The target is a stress-response A/B barrel domain-containing protein from the fungal family Herpotrichiellaceae.

Target sequence: MAPASLPPSPSPTPASTPEQEPTTLTSTSTSTSASISNSTSNPQPETITNPIIHIVHFRFYKHIPTSVRSSISRQFVALQTRCLHPVTRKPYIKSFTGGKDVSIENLHKGFHAAFVLEFESPEDRDWYVNSDPVHRGFGVDCLTGVVEDVMVVDFRRGEF

Starting minibinder, 64 residues: EILETIKDKDGYVIARLLRMEKFNEKGEFIVVYRKETFIYDPKTGEFSMTSKDVKTEAELRALP

Folding the sequences together gives this model.
Amino acid sequence: MAPASLPPSPSPTPASTPEQEPTTLTSTSTSTSASISNSTSNPQPETITNPIIHIVHFRFYKHIPTSVRSSISRQFVALQTRCLHPVTRKPYIKSFTGGKDVSIENLHKGFHAAFVLEFESPEDRDWYVNSDPVHRGFGVDCLTGVVEDVMVVDFRRGEF
Amino acid sequence: EILETIKDKDGYVIARLLRMEKFNEKGEFIVVYRKETFIYDPKTGEFSMTSKDVKTEAELRALP
């Protein structure tokens, strides 16, 4: 009877210096984001922000090879750093993630990739959609002739 | 890909040098080098962009 089957606790972390940024940076320098106290009565009863979640799906033409699909998708995500706000003139897309479909239920409706963006406000989303010249240029340069269809859904968290 | 970001003395982005991948009209995947120029008109508050594409990084870095 083998008495000690140790659970294999370690996974080798060959990235012993994992690429993730050290979030515990002391440069937090006590910014004192002092504890919003745990009281149930919320000291900030309403949030000033009004975030919009912007979901985008691409369906590529079938002749488009995987390498091109990947390049276009990465260039789309790169808009997070390229798109500039018209007033602050700085990046304004709060988050931007995406990936190719890996679903297993055959309910993807032919869409190959999905992306989730967050804007801090409807006004930022409106600028992005209607006016941002970097975003508009991406559509002209990268989607024409490559992406057959785009499906977009925008929502606010918790609002049904 | 952003190769370089050019800022004015106040730290605002006024230009970028990019390497991009585009799909041309013949269905071929090509590399393009782009300079984006950002223009802010403080009198009107308008913020706009123009761009120029060239075929090589050397040509890109030679643009004024």

The site spans helices and loops of the target. It offers nonpolar surface around V68 and V146 and around L84, P86, W127 and V134, along with charges at R82, R89 and D141. The binder meets it mainly with side chains from its strands. All structures and binding outcomes here are computed, not measured.

## Trial 1

Against the running best, for now the starting design, the variant with K to H at position 22 and F to I at position 47 loses heavily on predicted affinity. Beforehand, binder K22 forms a salt bridge with target D141, and binder F47 lies against target L84, P86, R89 and W127. The variant cannot be placed reliably, so its contacts are unknown. Losing the charge, the broad ring or both may be responsible.

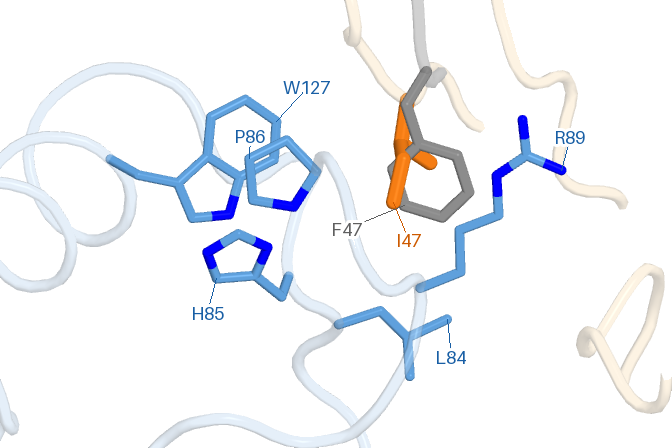
F to I at position 47, old side chain in gray and new in orange, with target L84, H85, P86, R89 and W127 in blue. The close-ups each come from a single predicted structure, whose polar contacts are dashed; the text goes by what most predictions agree on, which may be fewer bonds.

## Trial 2

Entry V to I at position 13 and R to K at position 34 — predicted effect: favorable for binding. Binder I13 rests on target L84, as the valine does. Binder K34 keeps the salt bridge to target D141 without the arginine's closeness to target R82, plausibly easing repulsion, although binder D53 now approaches the like-charged D141. Both mutations are carried forward.

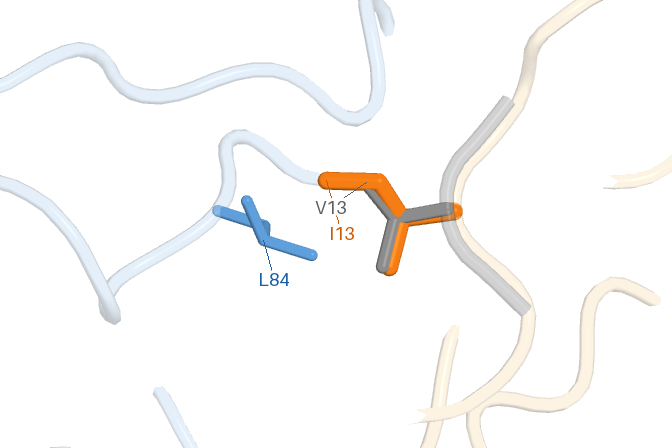
V to I at position 13, with target L84.

## Trial 3

With L to Q at position 18 and Y to W at position 40, modelled binding is about as strong as in the running best. Binder Q18 turns a glancing contact with target R82 into a hydrogen bond, and either ring at position 40 lies against target R89. The new bond may only repay the cost of taking polar groups out of water. Neither mutation is kept.

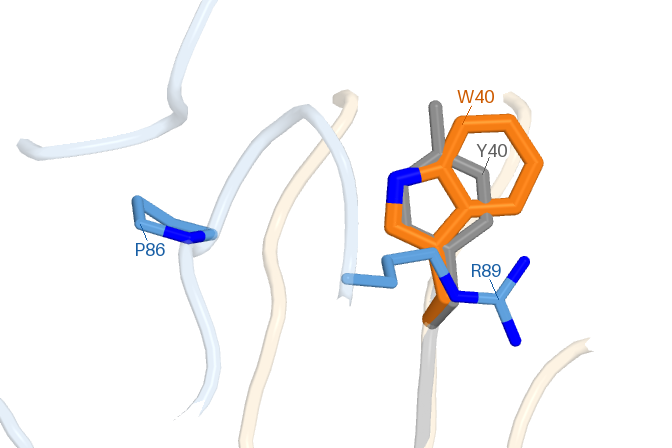
Y to W at position 40, with target P86 and R89 and the old binder overlaid on the new pose.

## Trial 4

Against the running best, the variant with F to H at position 29 and F to L at position 38 loses heavily on predicted affinity. Binder F29 covers target V68 and S71, whereas the more polar H29 finds no lasting contact. Binder L38 only grazes target L84 and V134, where F38 sits snugly. Two patches loosen together, so neither alone can be blamed.

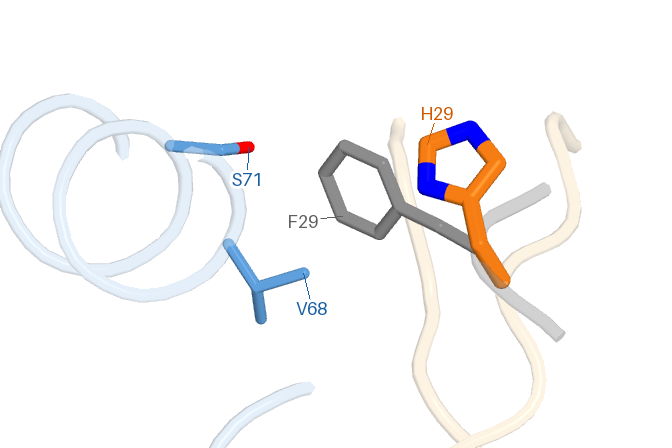
F to H at position 29, with target V68 and S71.

## Trial 5

Entry Y to E at position 12 and M to N at position 20 — predicted effect: unfavorable for binding. In a binder loop, E12 stays against target R89 and adds salt bridges to it and to target K90. Binder N20 drops the methionine's faint contacts with target D141 and C142, and the pose shifts. The added bridges evidently do not ensure a gain, and the contacts leave the cause unclear.

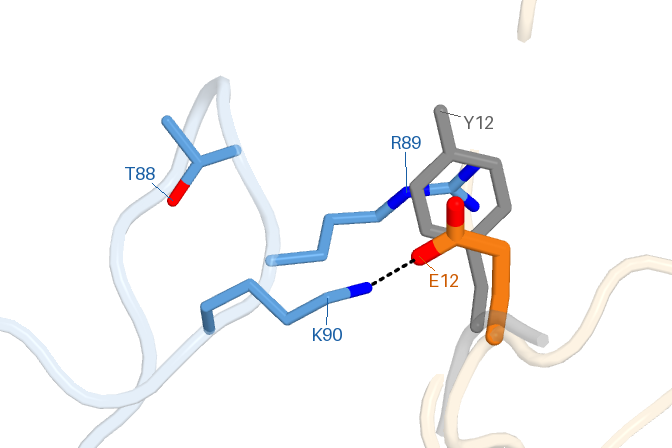
Y to E at position 12, with target T88, R89 and K90.

## Trial 6

With F to L at position 23 and K to D at position 26, modelled binding is stronger than in the running best. Binder F23 reaches target I64, V68 and V146, while the smaller L23 keeps only V146. Loop position 26 has no stable target contact in either form. The contacts do not explain the gain. Both mutations are carried forward.

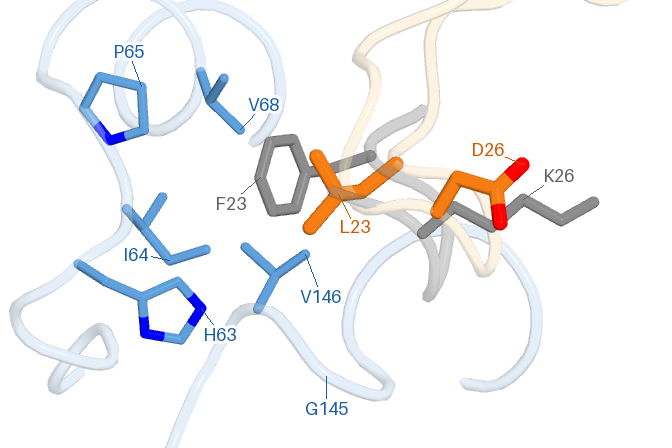
F to L at position 23 and K to D at position 26, with target I64, V68, G145 and V146.

## Trial 7

Against the running best, the variant with M to D at position 20 and F to E at position 47 loses heavily on predicted affinity. Binder position 20 remains marginal. Binder F47 nestles among target L84, H85, P86, R89 and W127, a patch that E47 merely brushes. A carboxylate is probably a poor substitute for a ring on this largely nonpolar surface.

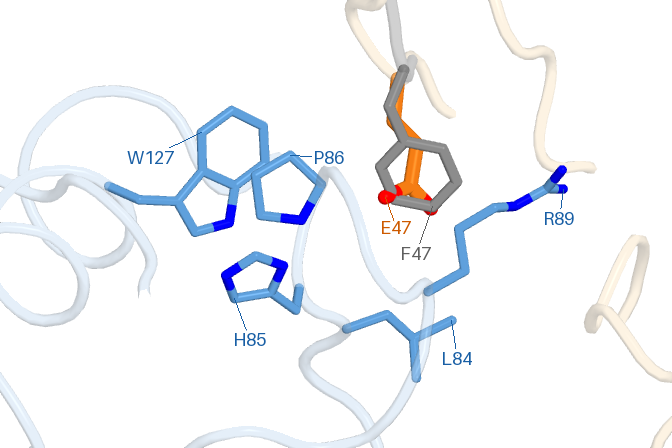
F to E at position 47, with target L84, H85, P86, R89 and W127.

## Trial 8

Entry I to W at position 14 and K to N at position 22 — predicted effect: strongly unfavorable for binding. Binder W14 loses the isoleucine's light touch on target R89, and binder N22, like K22 in the running best, only skims target D141. The pose shifts, and binder F47 leaves target H85. Added bulk or lost positive charge may unsettle the fit.

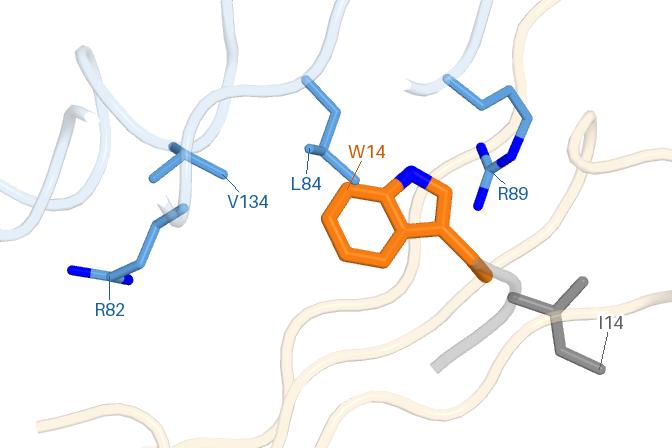
I to W at position 14, with target R82, L84, R89 and V134.

## Trial 9

With E to D at position 36 and F to I at position 38, modelled binding is about as strong as in the running best. Binder D36 preserves the salt bridge to target R82. Binder I38 holds target L84 but loses V134. New packing by binder I2, L18 and M20 around target T81 and R82 may offset the lost contacts. The running best stands.

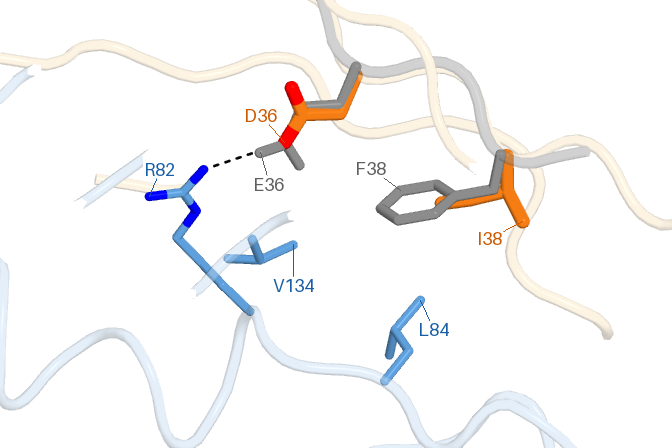
F to I at position 38 and E to D at position 36, with target R82, L84 and V134.

## Trial 10

Against the running best, the variant with T to V at position 5 and R to H at position 16 wins on predicted affinity. Binder position 5 has no lasting target contact either way. Binder R16 hydrogen-bonds to the backbone of target T81 and R82, but puts a positive charge beside R82. The mostly neutral H16 gives up those bonds and keeps the packing on R82, so reduced repulsion is a plausible benefit. Binder I2 and L18 also settle onto target T81 and R82, respectively, and binder K22 regains its bridge to target D141. Both mutations are carried forward.

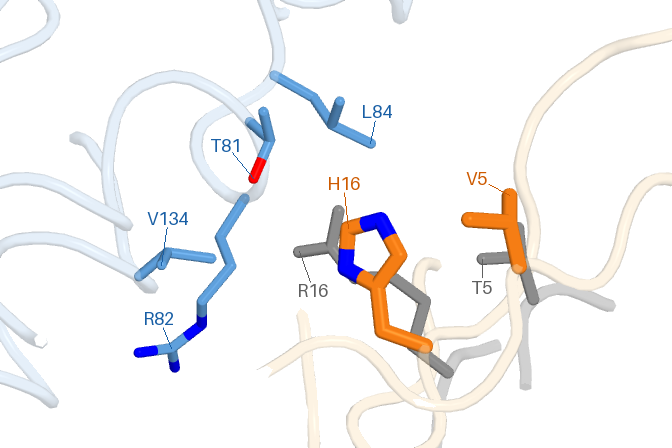
R to H at position 16 and T to V at position 5, with target T81, R82, L84 and V134.

## Trial 11

Entry Y to D at position 12 and F to R at position 47 — predicted effect: unfavorable for binding. Binder D12 adds a salt bridge to target R89. Binder R47, however, brings a like charge near that residue and loses the ring's contacts with target L84 and W127. The bridge from binder K22 to target D141 also goes. These costs seem to outweigh the new ion pair.

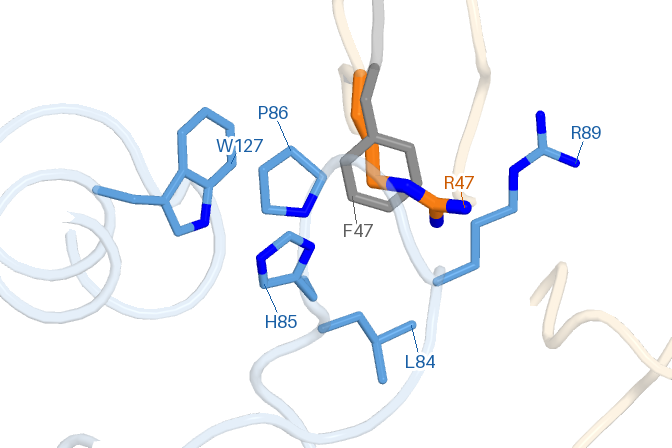
F to R at position 47, with target L84, H85, P86, R89 and W127.

## Trial 12

With D to L at position 8 and E to F at position 36, modelled binding is far weaker than in the running best. Beforehand, binder D8 grazes target R89 and binder E36 forms a salt bridge with target R82. No dependable pose emerges for the variant. Removing two acids that face arginines may explain the loss.

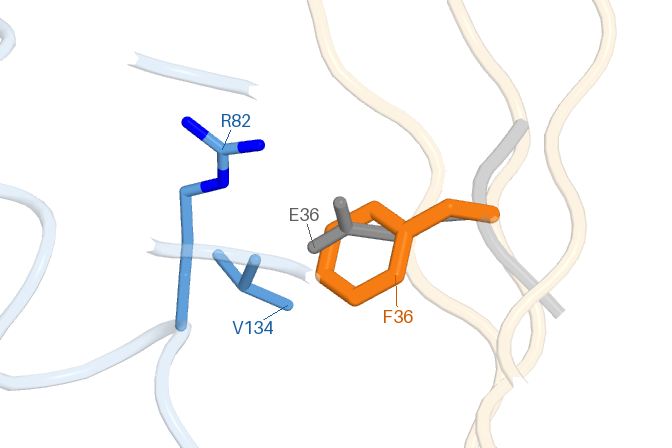
E to F at position 36, overlaid on the earlier design's pose, with target R82 and V134.

## Trial 13

Against the running best, the variant with Y to P at position 12 and E to V at position 36 loses heavily on predicted affinity. Its placement is again uncertain. Valine cannot replace the salt bridge from binder E36 to target R82, while proline removes the ring lying on target R89 and may reshape the binder's loop.

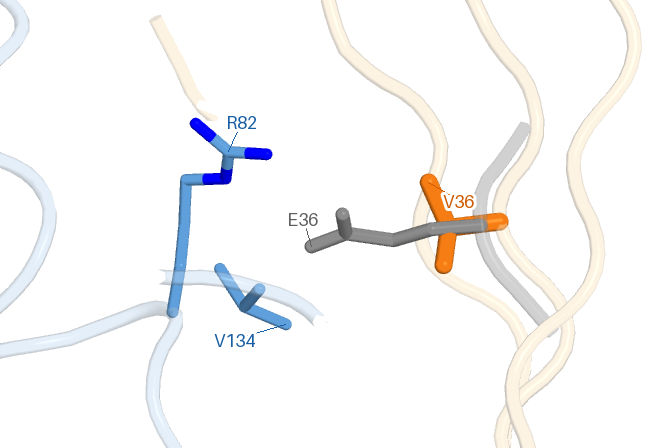
E to V at position 36, overlaid on the earlier design's pose, with target R82 and V134.

## Trial 14

Entry F to V at position 29 and F to V at position 38 — predicted effect: strongly unfavorable for binding. Binder F29 covers target V68, S71 and I72, whereas V29 scarcely reaches V68. Binder V38 retains only a trace of contact with target L84 and none with V134. Valine is nonpolar but appears too short for either patch.

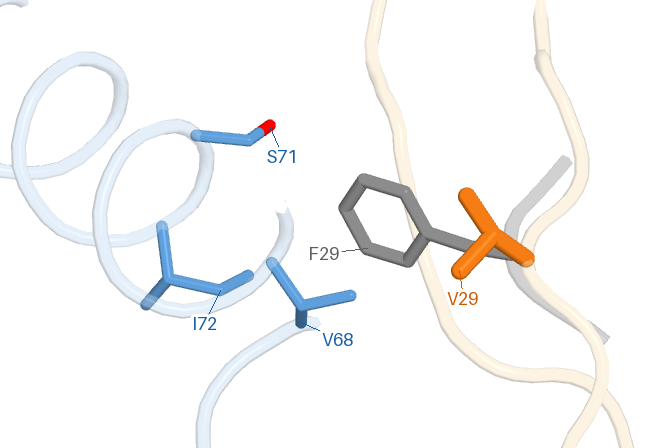
F to V at position 29, with target V68, S71 and I72.

## Trial 15

With F to V at position 29 and Y to D at position 40, modelled binding is weaker than in the running best. Binder V29 again only grazes target V68, and binder D40 trades packing on target R89 for a salt bridge. The loss is milder than in trial 14, which could reflect the retained binder F38, the new bridge or both.

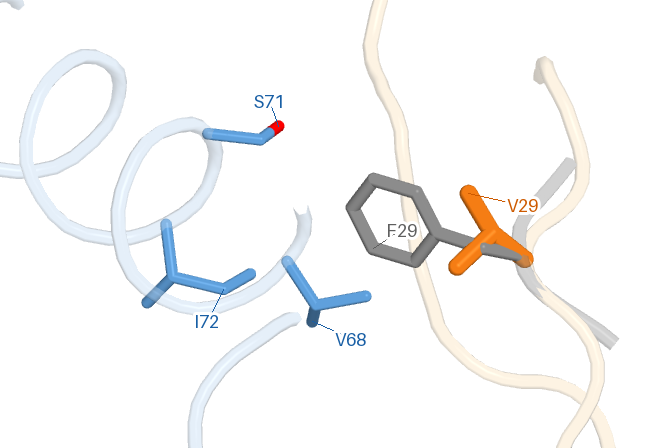
F to V at position 29, beside target V68, S71 and I72.

## Trial 16

Against the running best, the variant with E to L at position 21 and E to Y at position 36 loses heavily on predicted affinity. Binder L21 keeps the backbone hydrogen bond to target Q75 but exchanges the bond to target S71 for packing on V68. Binder Y36 lies on target R82 and V134, with a hydrogen bond replacing the salt bridge to R82. Binder F29 moves from target S71 and I72 toward I64 and V146. The added packing apparently cannot make up for what is lost.

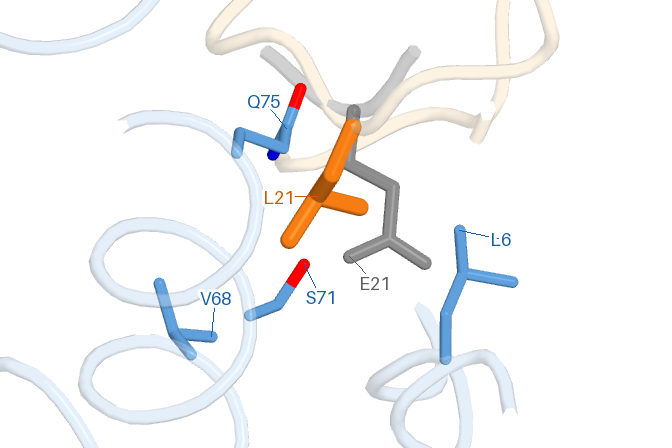
E to L at position 21, with target V68, S71 and Q75 and the old binder overlaid on the new pose.

## Trial 17

Entry L to W at position 18 and F to D at position 38 — predicted effect: strongly unfavorable for binding. Binder W18 stays on target R82 and also reaches A78. Binder D38 hardly meets target L84 and loses V134, while binder K22, F29 and F47 also lose contacts. A charge facing nonpolar residues is a likely cost, though the tryptophan's bulk may contribute.

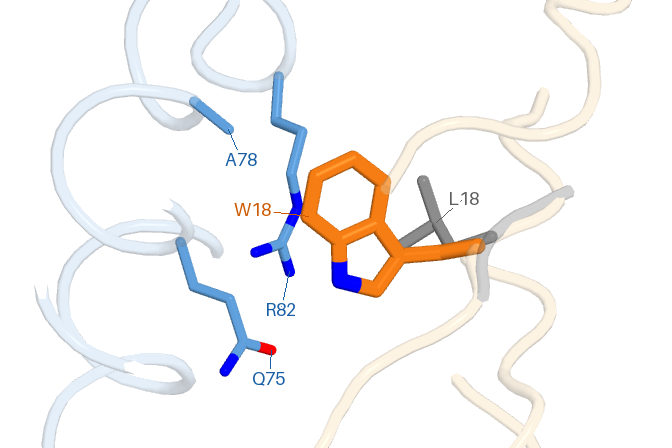
L to W at position 18, with target Q75, A78 and R82.

## Trial 18

With S to D at position 51 and P to N at position 64, modelled binding is about as strong as in the running best. Neither original residue holds a target contact, nor does binder N64. Binder D51 comes near the like-charged target D141 with no evident net cost. Neither mutation is kept.

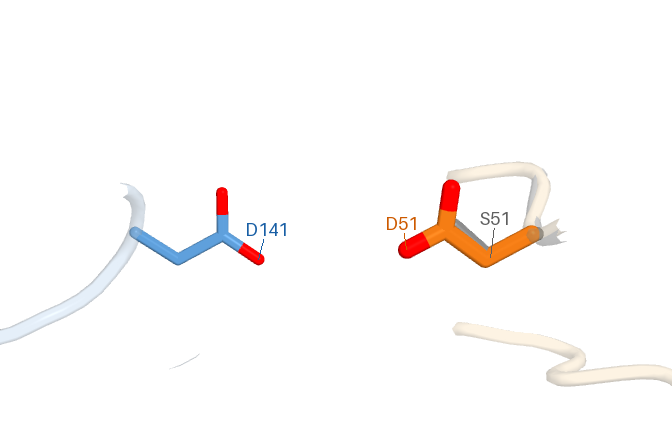
S to D at position 51, with target D141.

## The final design

The overall best is the design from trial 10, predicted to bind far better than the start, with a confidently modelled interface. It carries T to V at position 5, V to I at position 13, R to H at position 16, F to L at position 23, K to D at position 26 and R to K at position 34.

Final sequence: EILEVIKDKDGYIIAHLLRMEKLNEDGEFIVVYKKETFIYDPKTGEFSMTSKDVKTEAELRALP

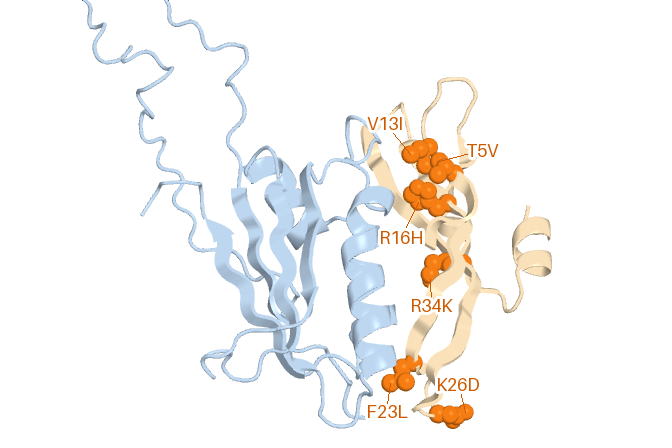
The final complex, target in pale blue and binder in pale orange, with side chains that differ from the start as orange spheres.

## What this target wants

Every trial pairs two mutations, so preferences at single positions are inferences. The predictions favor substantial nonpolar side chains at three places: binder F29 on target V68, S71 and I72; binder F38 on target L84 and V134; and binder F47 on target L84, P86, R89 and W127. Variants with smaller or polar residues there fare worse, except one with isoleucine at position 38.

Around target R82, they favor an acid at binder position 36, either E or D, and neutral packing from binder H16 and L18 over nearby arginines. They also favor binder K22 and K34 facing target D141, and binder E21 hydrogen-bonding to target S71. Binder I13 and L23 add nonpolar contact with target L84 and V146, while rings at binder positions 12 and 40 rest on target R89.

The predictions argue against removing the acid at position 36, crowding the target's arginines with positive charge, and giving up nonpolar packing in exchange for salt bridges to target R89.